# Shaping a nanobody against a Pseudomonas NUDIX hydrolase

A loop aspartate stands out on this site of a Pseudomonas NUDIX hydrolase, a negative charge beside strands rich in leucine and tyrosine. All structures and binding changes here come from computer predictions, not measurements.

The target sequence: MKLRATVICKRDGQVLYVRKPKSRWALPGGKIESGETPVQAAVRELSEETGLVNLDLLYLAAYEKDEVTHYVFMTQVPSSIEPSPQNEISACKWLASKNLGDLKASSATKTIVKSYALQG

The starting nanobody: EVQLVESGGRLVRTGGSLRLSCAASGFSISGYNMGWFRQAPGKEREVVAAISRTGRITWHADFVKGRFTISRDNAKNTVYLQMNSLKPEDTAVYYCAAGDSNNPDPEYKYWGQGTQVTVSS

Structure prediction before any mutation:
């Protein structure tokens, strides 16, 4: 069982996605490291992938698919702060919830967004 | 002793309104994310709404969006769930829960005993 922290970042009805070169879009997040709590991993991955720091994170649920458990967090990003690709990430983008069907992302990513962010 | 005590659940007609309260004692809610959950007979417990420790971030499940509103009053050590436009599907025991911000375990650590909400046709 792999444990991951996954963060839904919201702004103005939009959700933030990240990608590595030539990969499908994903929510910010990653593997929970040894000795890390899920929220610590969420904070670390958000910074490492997007440069976003000092945001309140709200834990929502655990989502399990394909022997991966996602600890799902939500935050709101102020308009004064702009995420930017960091480290392994080649792109960040905001996408309105109504356009989720057009996004090239895993079924887990789409399910998490539909479950927790489609209207909020 | 740490306690969360829900109140305000009762029988109401479809379309009615209720306000649930969750009073905390033995700790201050100001350091905690708070959530409302519900469990209907034969169903798994599900998250209804959640609110960050500062109140700046709220979340509501799609099945209650536009109808329910979570709020908190840290000075009164209390969390609320305003429930409007109630439907028979909202019939459940409603639980308040606190997520320990000092131990960032993703599970909610403290739970109330629940309050029954019943919505009749």
């Amino acid at each position: 069982m792999k444990l991951r922290a996954t963060v839904i970042c919201k702004r103005d009805g939009q959700v933030l996605y990240v990608r590595k070169p030539k990969s499908r879009w994903a929510l910010p997040g990653g593997k929970i490291e040894s000795g890390e709590t899920p929220v610590q991993a969420a904070v670390r991955e958000l910074s490492e992938e997007t440069g976003l720091v000092n945001l309140d994170l709200l834990y929502l649920a655990a989502y399990e698919k394909d022997e991966v458990t996602h600890y799902v967090f939500m935050t709101q990003v102020p308009s004064s702060i702009e995420p930017s690709p960091q480290n392994e990430i080649s792109a960040c983008k905001w996408l309105a919830s109504k356009n989720l069907g057009d996004l090239k992302a895993s079924s887990a990513t789409k399910t998490i967004v539909k479950s927790y962010a489609l209207q909020g | 002793e740490v306690q969360l005590v829900e109140s305000g659940g009762r029988l109401v007609r479809t379309g009615g309104s209720l306000r649930l309260s969750c009073a905390a004692s033995g700790f201050s809610i100001s350091g905690y994310n708070m959530g409302w959950f519900r469990q209907a007979p034969g169903k798994e417990r599900e998250v209804v709404a959640a609110i960050s420790r500062t109140g700046r971030i709220t979340w509501h499940a799609d099945f209650v969006k536009g109808r329910f509103t979570i709020s908190r009053d840290n000075a009164k050590n209390t969390v609320y769930l305003q429930m409007n436009s109630l439907k028979p599907e909202d019939t459940a025991v409603y639980y308040c829960a606190a997520g320990d911000s000092n131990n960032p375990d993703p599970e909610y650590k403290y739970w109330g005993q629940g309050t029954q909400v019943t919505v009749s046709s």

Numbering runs sequentially along each chain, without an antibody scheme. At the start, the binder's CDR2 loop covers that aspartate, target D56, along with target L58 and M74. CDR1 also reaches target L58, and CDR3 lies against target P38, Y59 and Y71. Each round mutates the running best, initially the starting nanobody, and only a predicted improvement is carried forward.

## CDR2 and the CDR3 edge

Binder R56 forms a salt bridge with target D56, and binder P104 rests on target T37. If the binder carried R56S/P104V, would its binding get stronger? No, predicted binding stays about the same. Binder S56 hydrogen-bonds to the aspartate, as binder S52 now does, which may offset the lost salt bridge. The valine only grazes target P38.

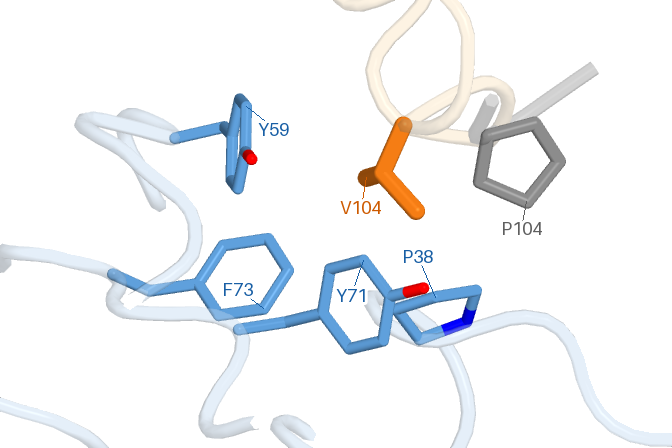
P104V, with the old binder laid onto the new pose, shows the old side chain in gray, the new in orange, and target P38, Y59, Y71 and F73 in blue. Here and below, any dashes link polar atoms that lie close in one sampled model; the discussion ignores those that don't recur across predictions.

Binder A50 sits against target L58, and binder P104 against target T37. Rank A50G/P104G against the running best: which binds more strongly? Neither; the predictions look equivalent. Both glycines make only faint contact, suggesting that neither original side chain contributes much.

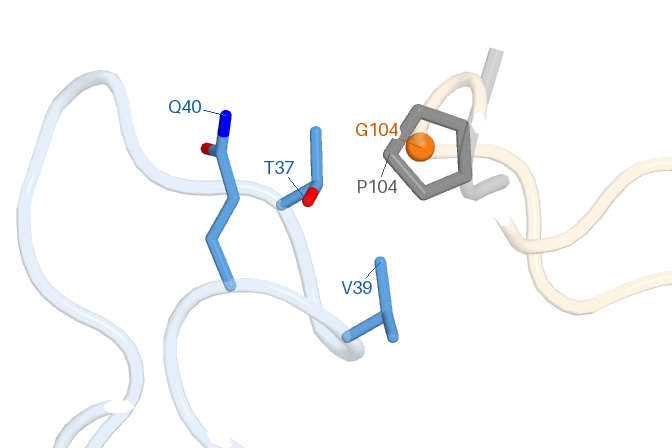
P104G is shown with target T37, V39 and Q40.

Binder I51 brushes target L58, while binder I57 lies across target D56, L58, M74 and T75. Does I51G/I57Y leave the target bound more firmly? No, less firmly in the prediction. No reliable pose emerges, so contacts cannot explain the result.

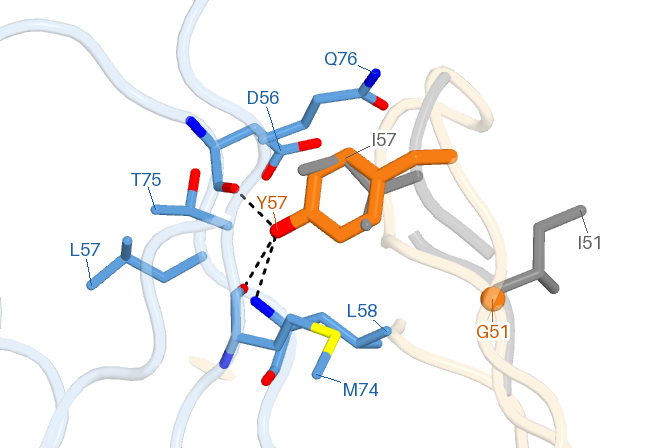
I51G/I57Y appears beside target D56, L58, M74 and T75.

Binder W59 nestles against target L60, M74 and Y116 and hydrogen-bonds to that tyrosine's backbone, while binder P104 meets target T37. Does W59E/P104W make a better or a worse binder? A far worse one, as modelled, with no dependable pose. A carboxylate may be costly on this hydrophobic patch, though the added tryptophan could also contribute.

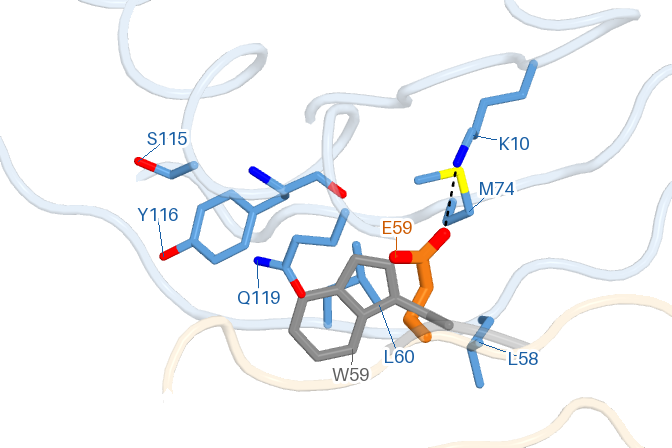
W59E is drawn among target L60, M74, Y116 and Q119.

## Around target D56 and Y59

Binder I57 spans target D56, L58, M74 and T75, whereas binder S101 has no lasting contact. Would I57T/S101L be a gain or a loss? A large predicted gain, and both mutations enter the running best.

Binder T57 hydrogen-bonds to the side chain and backbone of target D56 while still touching target L58 and M74. Binder L101 covers target V39 and Y59, and binder N33 gains a hydrogen bond to that tyrosine's backbone. Threonine plausibly suits a partly polar spot and leucine a greasy one, but their shares cannot be separated.

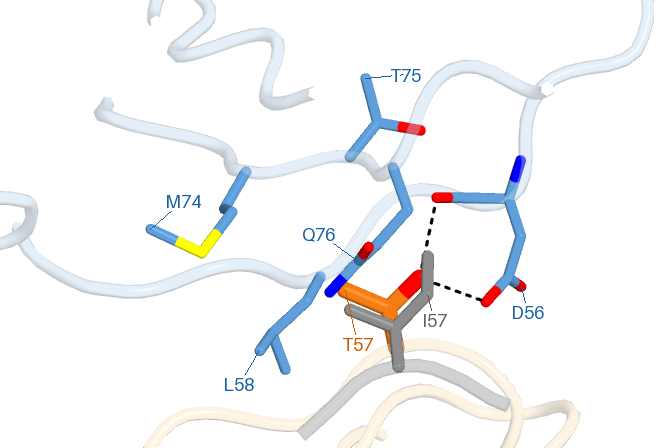
I57T is shown against target D56, L58, M74 and T75.

Binder S52 hydrogen-bonds to target D56 and touches target L58, while binder P106 sits among target P38, Y59 and Y71. Would binding get stronger with S52R/P106W? No, it is predicted to weaken sharply. The pose is uncertain, so crowding by these much larger side chains is only a guess.

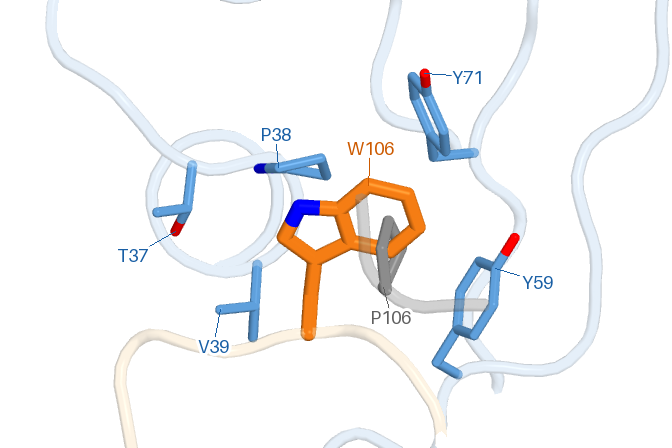
P106W appears with target P38, Y59 and Y71.

Binder N33 hydrogen-bonds to the backbone of target Y59, and binder T57 to target D56. Which binds more strongly, N33T/T57I or the running best? The running best, by a wide computed margin. Binder T33 hardly reaches the strand, and binder I57 makes contact without hydrogen bonds. Losing both polar attachments probably explains the drop.

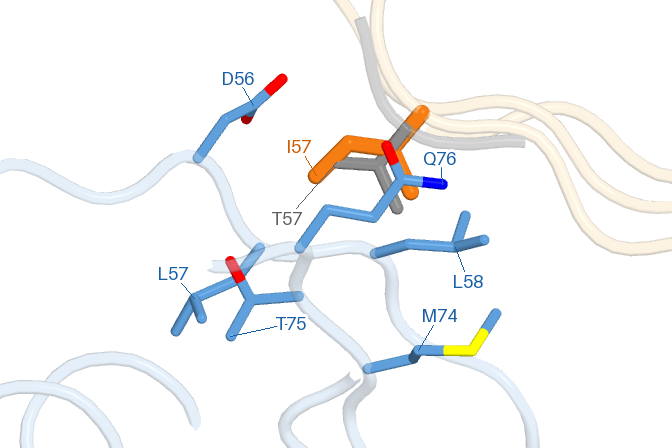
T57I is drawn beside target D56, L58 and T75.

Binder R53 skims target V39 and L57, and binder R56 leans on target D56. Would you expect R53Y/R56N to hold the target more firmly? No, the model has it holding far less firmly. Both new residues make only glancing contact, and binder N33 loses its hold on target Y59, suggesting a disturbance that spreads beyond CDR2.

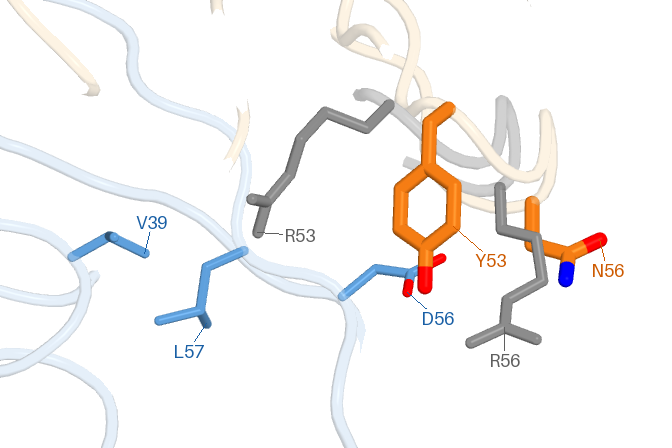
R53Y/R56N is shown near target V39, D56 and L57.

Binder N33 touches target Y59 and bonds to its backbone, while binder G99 has no steady partner. Is N33Q/G99I a gain or a loss? A predicted gain, and it becomes the running best. The longer glutamine keeps the backbone bond and also reaches target L58, while the isoleucine settles on target Y59. The added packing may outweigh some hydrogen bonding lost between binder T57 and target D56.

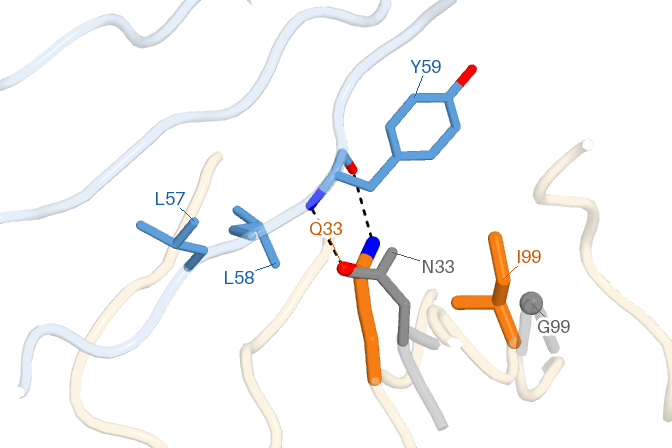
N33Q/G99I appears alongside target L57, L58 and Y59.

Binder S52 hydrogen-bonds to target D56, which binder G55 just brushes. If the binder carried S52V/G55I, would binding strengthen? No, it is expected to weaken instead. Valine touches target D56 and L58 but has no hydroxyl, isoleucine finds no stable contact, and binder T57 loses its bond to the aspartate's backbone. The aspartate seems to prefer polar neighbours.

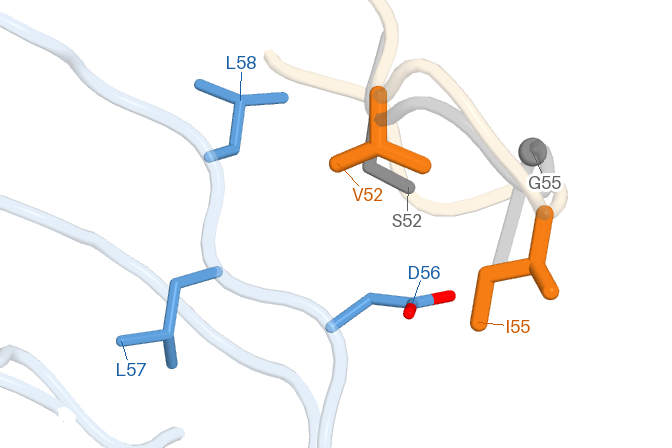
S52V/G55I is drawn with target D56, L57 and L58.

Binder Q33 lies on target L58 and Y59, bonding to the latter's backbone, and binder I99 touches the same tyrosine. How does Q33S/I99W rank against the running best? The running best is predicted to bind far more strongly. Tryptophan still meets the tyrosine, but serine loses the backbone bond, probably for lack of reach.

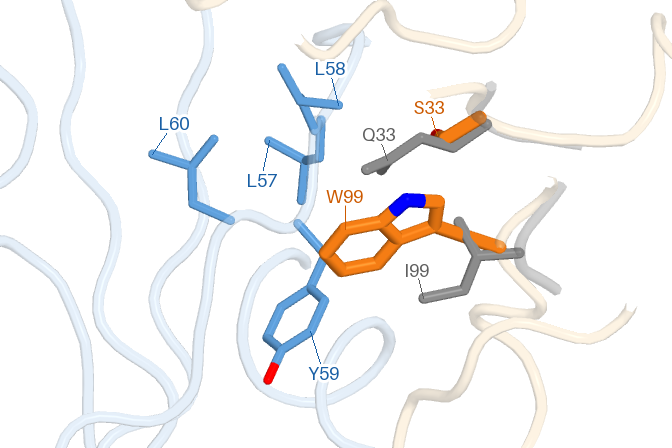
Q33S/I99W is shown beside target L58, Y59 and L60.

## Across the strands and their rim

Binder A50 contacts target L58, and binder L101 covers target V39 and Y59. Can you judge whether A50Y/L101V makes a better or a worse binder? Neither; it stays comparable in the model. The tyrosine adds packing and a backbone hydrogen bond at target L60, while the shorter valine gives up target V39. These effects may cancel.

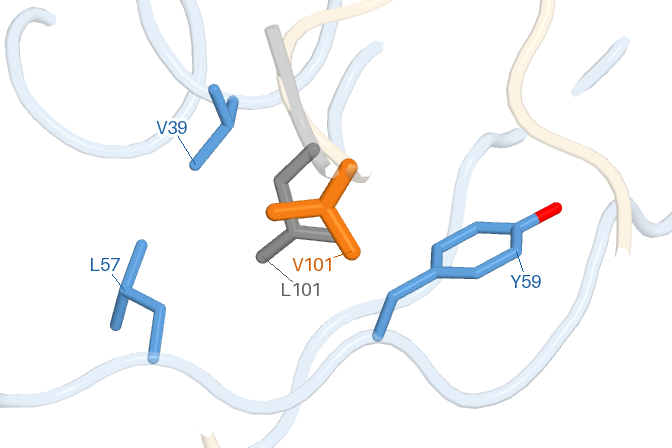
L101V appears with target V39, L57 and Y59.

Binder S52 and T57 both hydrogen-bond to target D56, and the threonine also rests on target L58, M74 and T75. Would S52I/T57S be a gain or a loss? A computed loss. Isoleucine touches the aspartate without bonding, serine retains little contact, and binder T54 lets go of the aspartate too. A regained salt bridge from binder R56 apparently cannot compensate.

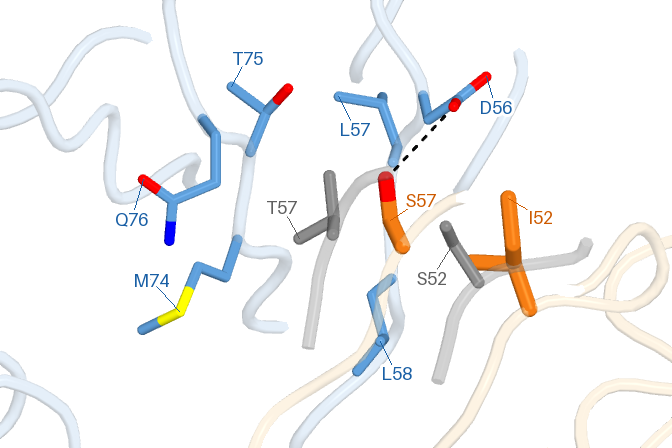
S52I/T57S is drawn against target D56, L58, M74 and T75.

Binder G31 has no consistent contact, and binder D105 grazes target Y71. Would G31P/D105N strengthen binding? No, modelled binding is about the same. The replacements are just as peripheral, which probably explains why they matter little.

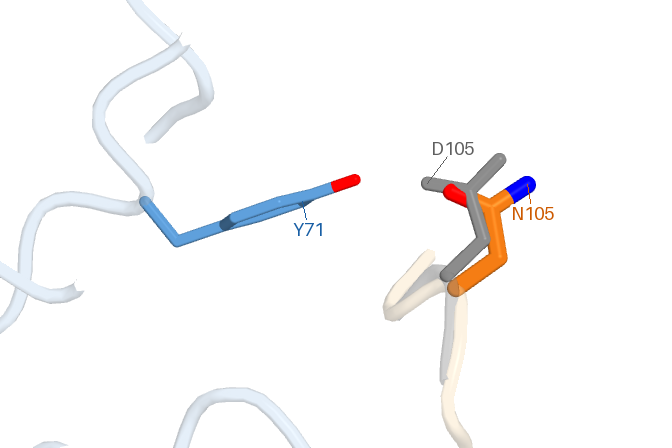
D105N is shown next to target Y71.

Binder Q33 and T57 hydrogen-bond to the backbones of target Y59 and D56, respectively. Which binds more strongly, Q33T/T57I or the running best? The prediction favors the running best. Both bonds disappear, and although the isoleucine packs broadly, reaching target Q76, that seems a poor substitute.

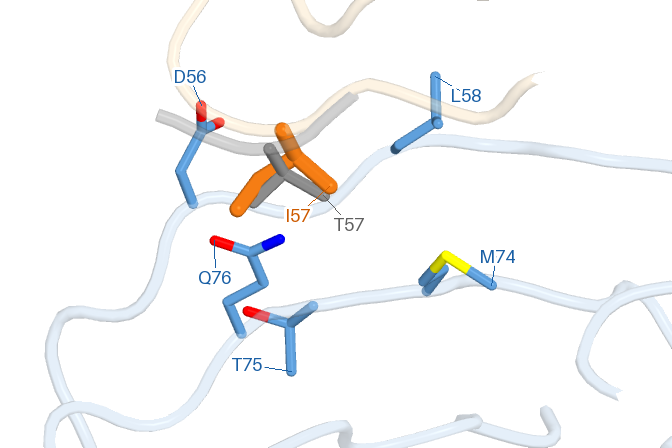
T57I appears among target D56, L58, M74, T75 and Q76.

Binder W59 contacts target L60 and M74 and bonds to the backbone of target Y116, while binder P104 skims target T37, P38 and Y71. Does W59L/P104K leave the target bound more firmly? No, just as firmly in the prediction. Leucine loses the bond but rests on target M74 and Q119, and lysine stays marginal. Given the earlier glutamate variant, hydrophobic character may matter more at binder position 59 than the hydrogen bond.

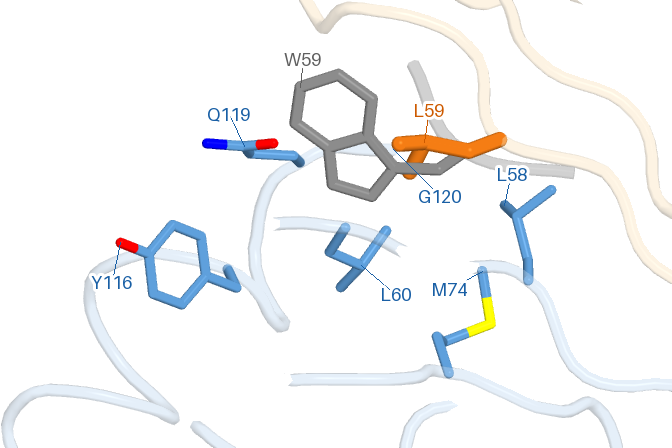
W59L is drawn with target L60, M74, Y116 and Q119.

Binder T58 lightly touches target L58, M74 and Q76, and binder P104 is similarly loose near target T37. Is T58A/P104L a gain or a loss? Neither one, as computed. Alanine remains at the fringe and leucine settles on target T37, a rim contact that seems to add little.

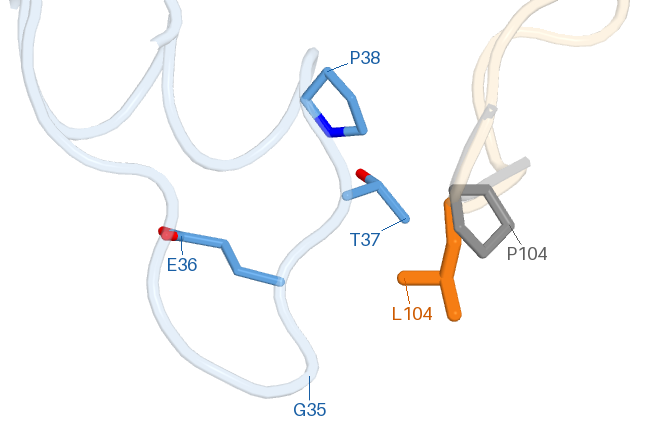
P104L is shown near target G35, E36, T37 and P38.

## The CDR2 turn

Binder T54 hydrogen-bonds to target D56 through its backbone and side chain, while binder R56 only brushes target N54, D56 and Q76. If the binder carried T54K/R56N, would its binding get stronger? Yes, it is predicted to strengthen, and this variant becomes the running best.

Binder R53, K54 and N56 all direct backbone hydrogen bonds at target D56, so the turn probably cups the carboxylate more closely. R56N also appears in the much weaker predicted variant with R53Y, so its effect may depend on its neighbours, and neither mutation earns sole credit.

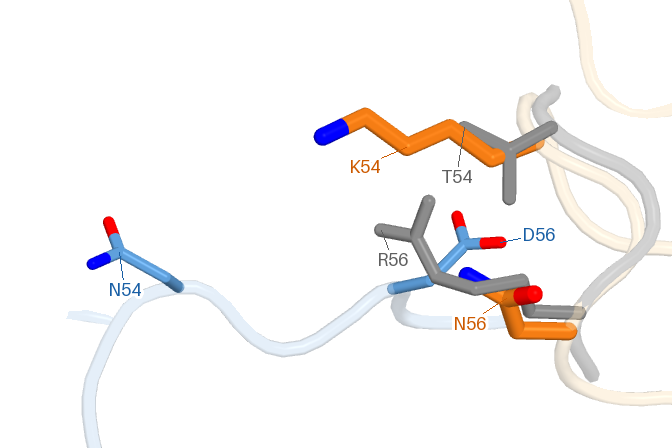
T54K/R56N appears beside target N54 and D56.

## The whole interface

The overall best carries N33Q/T54K/R56N/I57T/G99I/S101L. It is predicted to bind far better than the start, with a confidently modelled interface.

Its sequence: EVQLVESGGRLVRTGGSLRLSCAASGFSISGYQMGWFRQAPGKEREVVAAISRKGNTTWHADFVKGRFTISRDNAKNTVYLQMNSLKPEDTAVYYCAAIDLNNPDPEYKYWGQGTQVTVSS

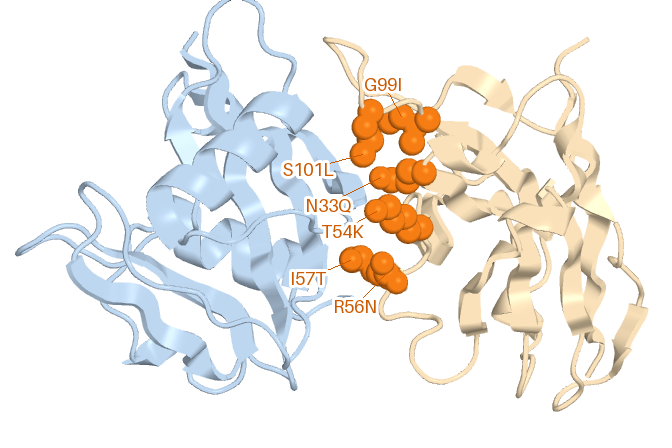
The final complex shows the target in pale blue and the binder in pale orange, with side chains that differ from the start as orange spheres.

Around target D56, the predictions favor hydrogen bonds from the backbone of binder residues 53 to 56 and from a small serine at 52, with no need for a salt bridge. At binder 57 they favor threonine, which combines hydrogen bonding with packing against target L58, M74 and T75.

Around target Y59, they favor an amide at binder 33 that reaches the strand's backbone, accompanied by aliphatic side chains at binder 99 and 101 and the retained binder P106. Binder 59 appears to need a hydrophobic side chain facing target M74, whereas binder 31, 50, 58, 104 and 105 look more tolerant.

The predictions argue against bulky or hydrophobic residues at binder 52, serine or threonine at 33, replacing the threonine at 57, and possibly glutamate at 59 or tryptophan at 106. Because the mutations come in pairs, each preference remains an inference.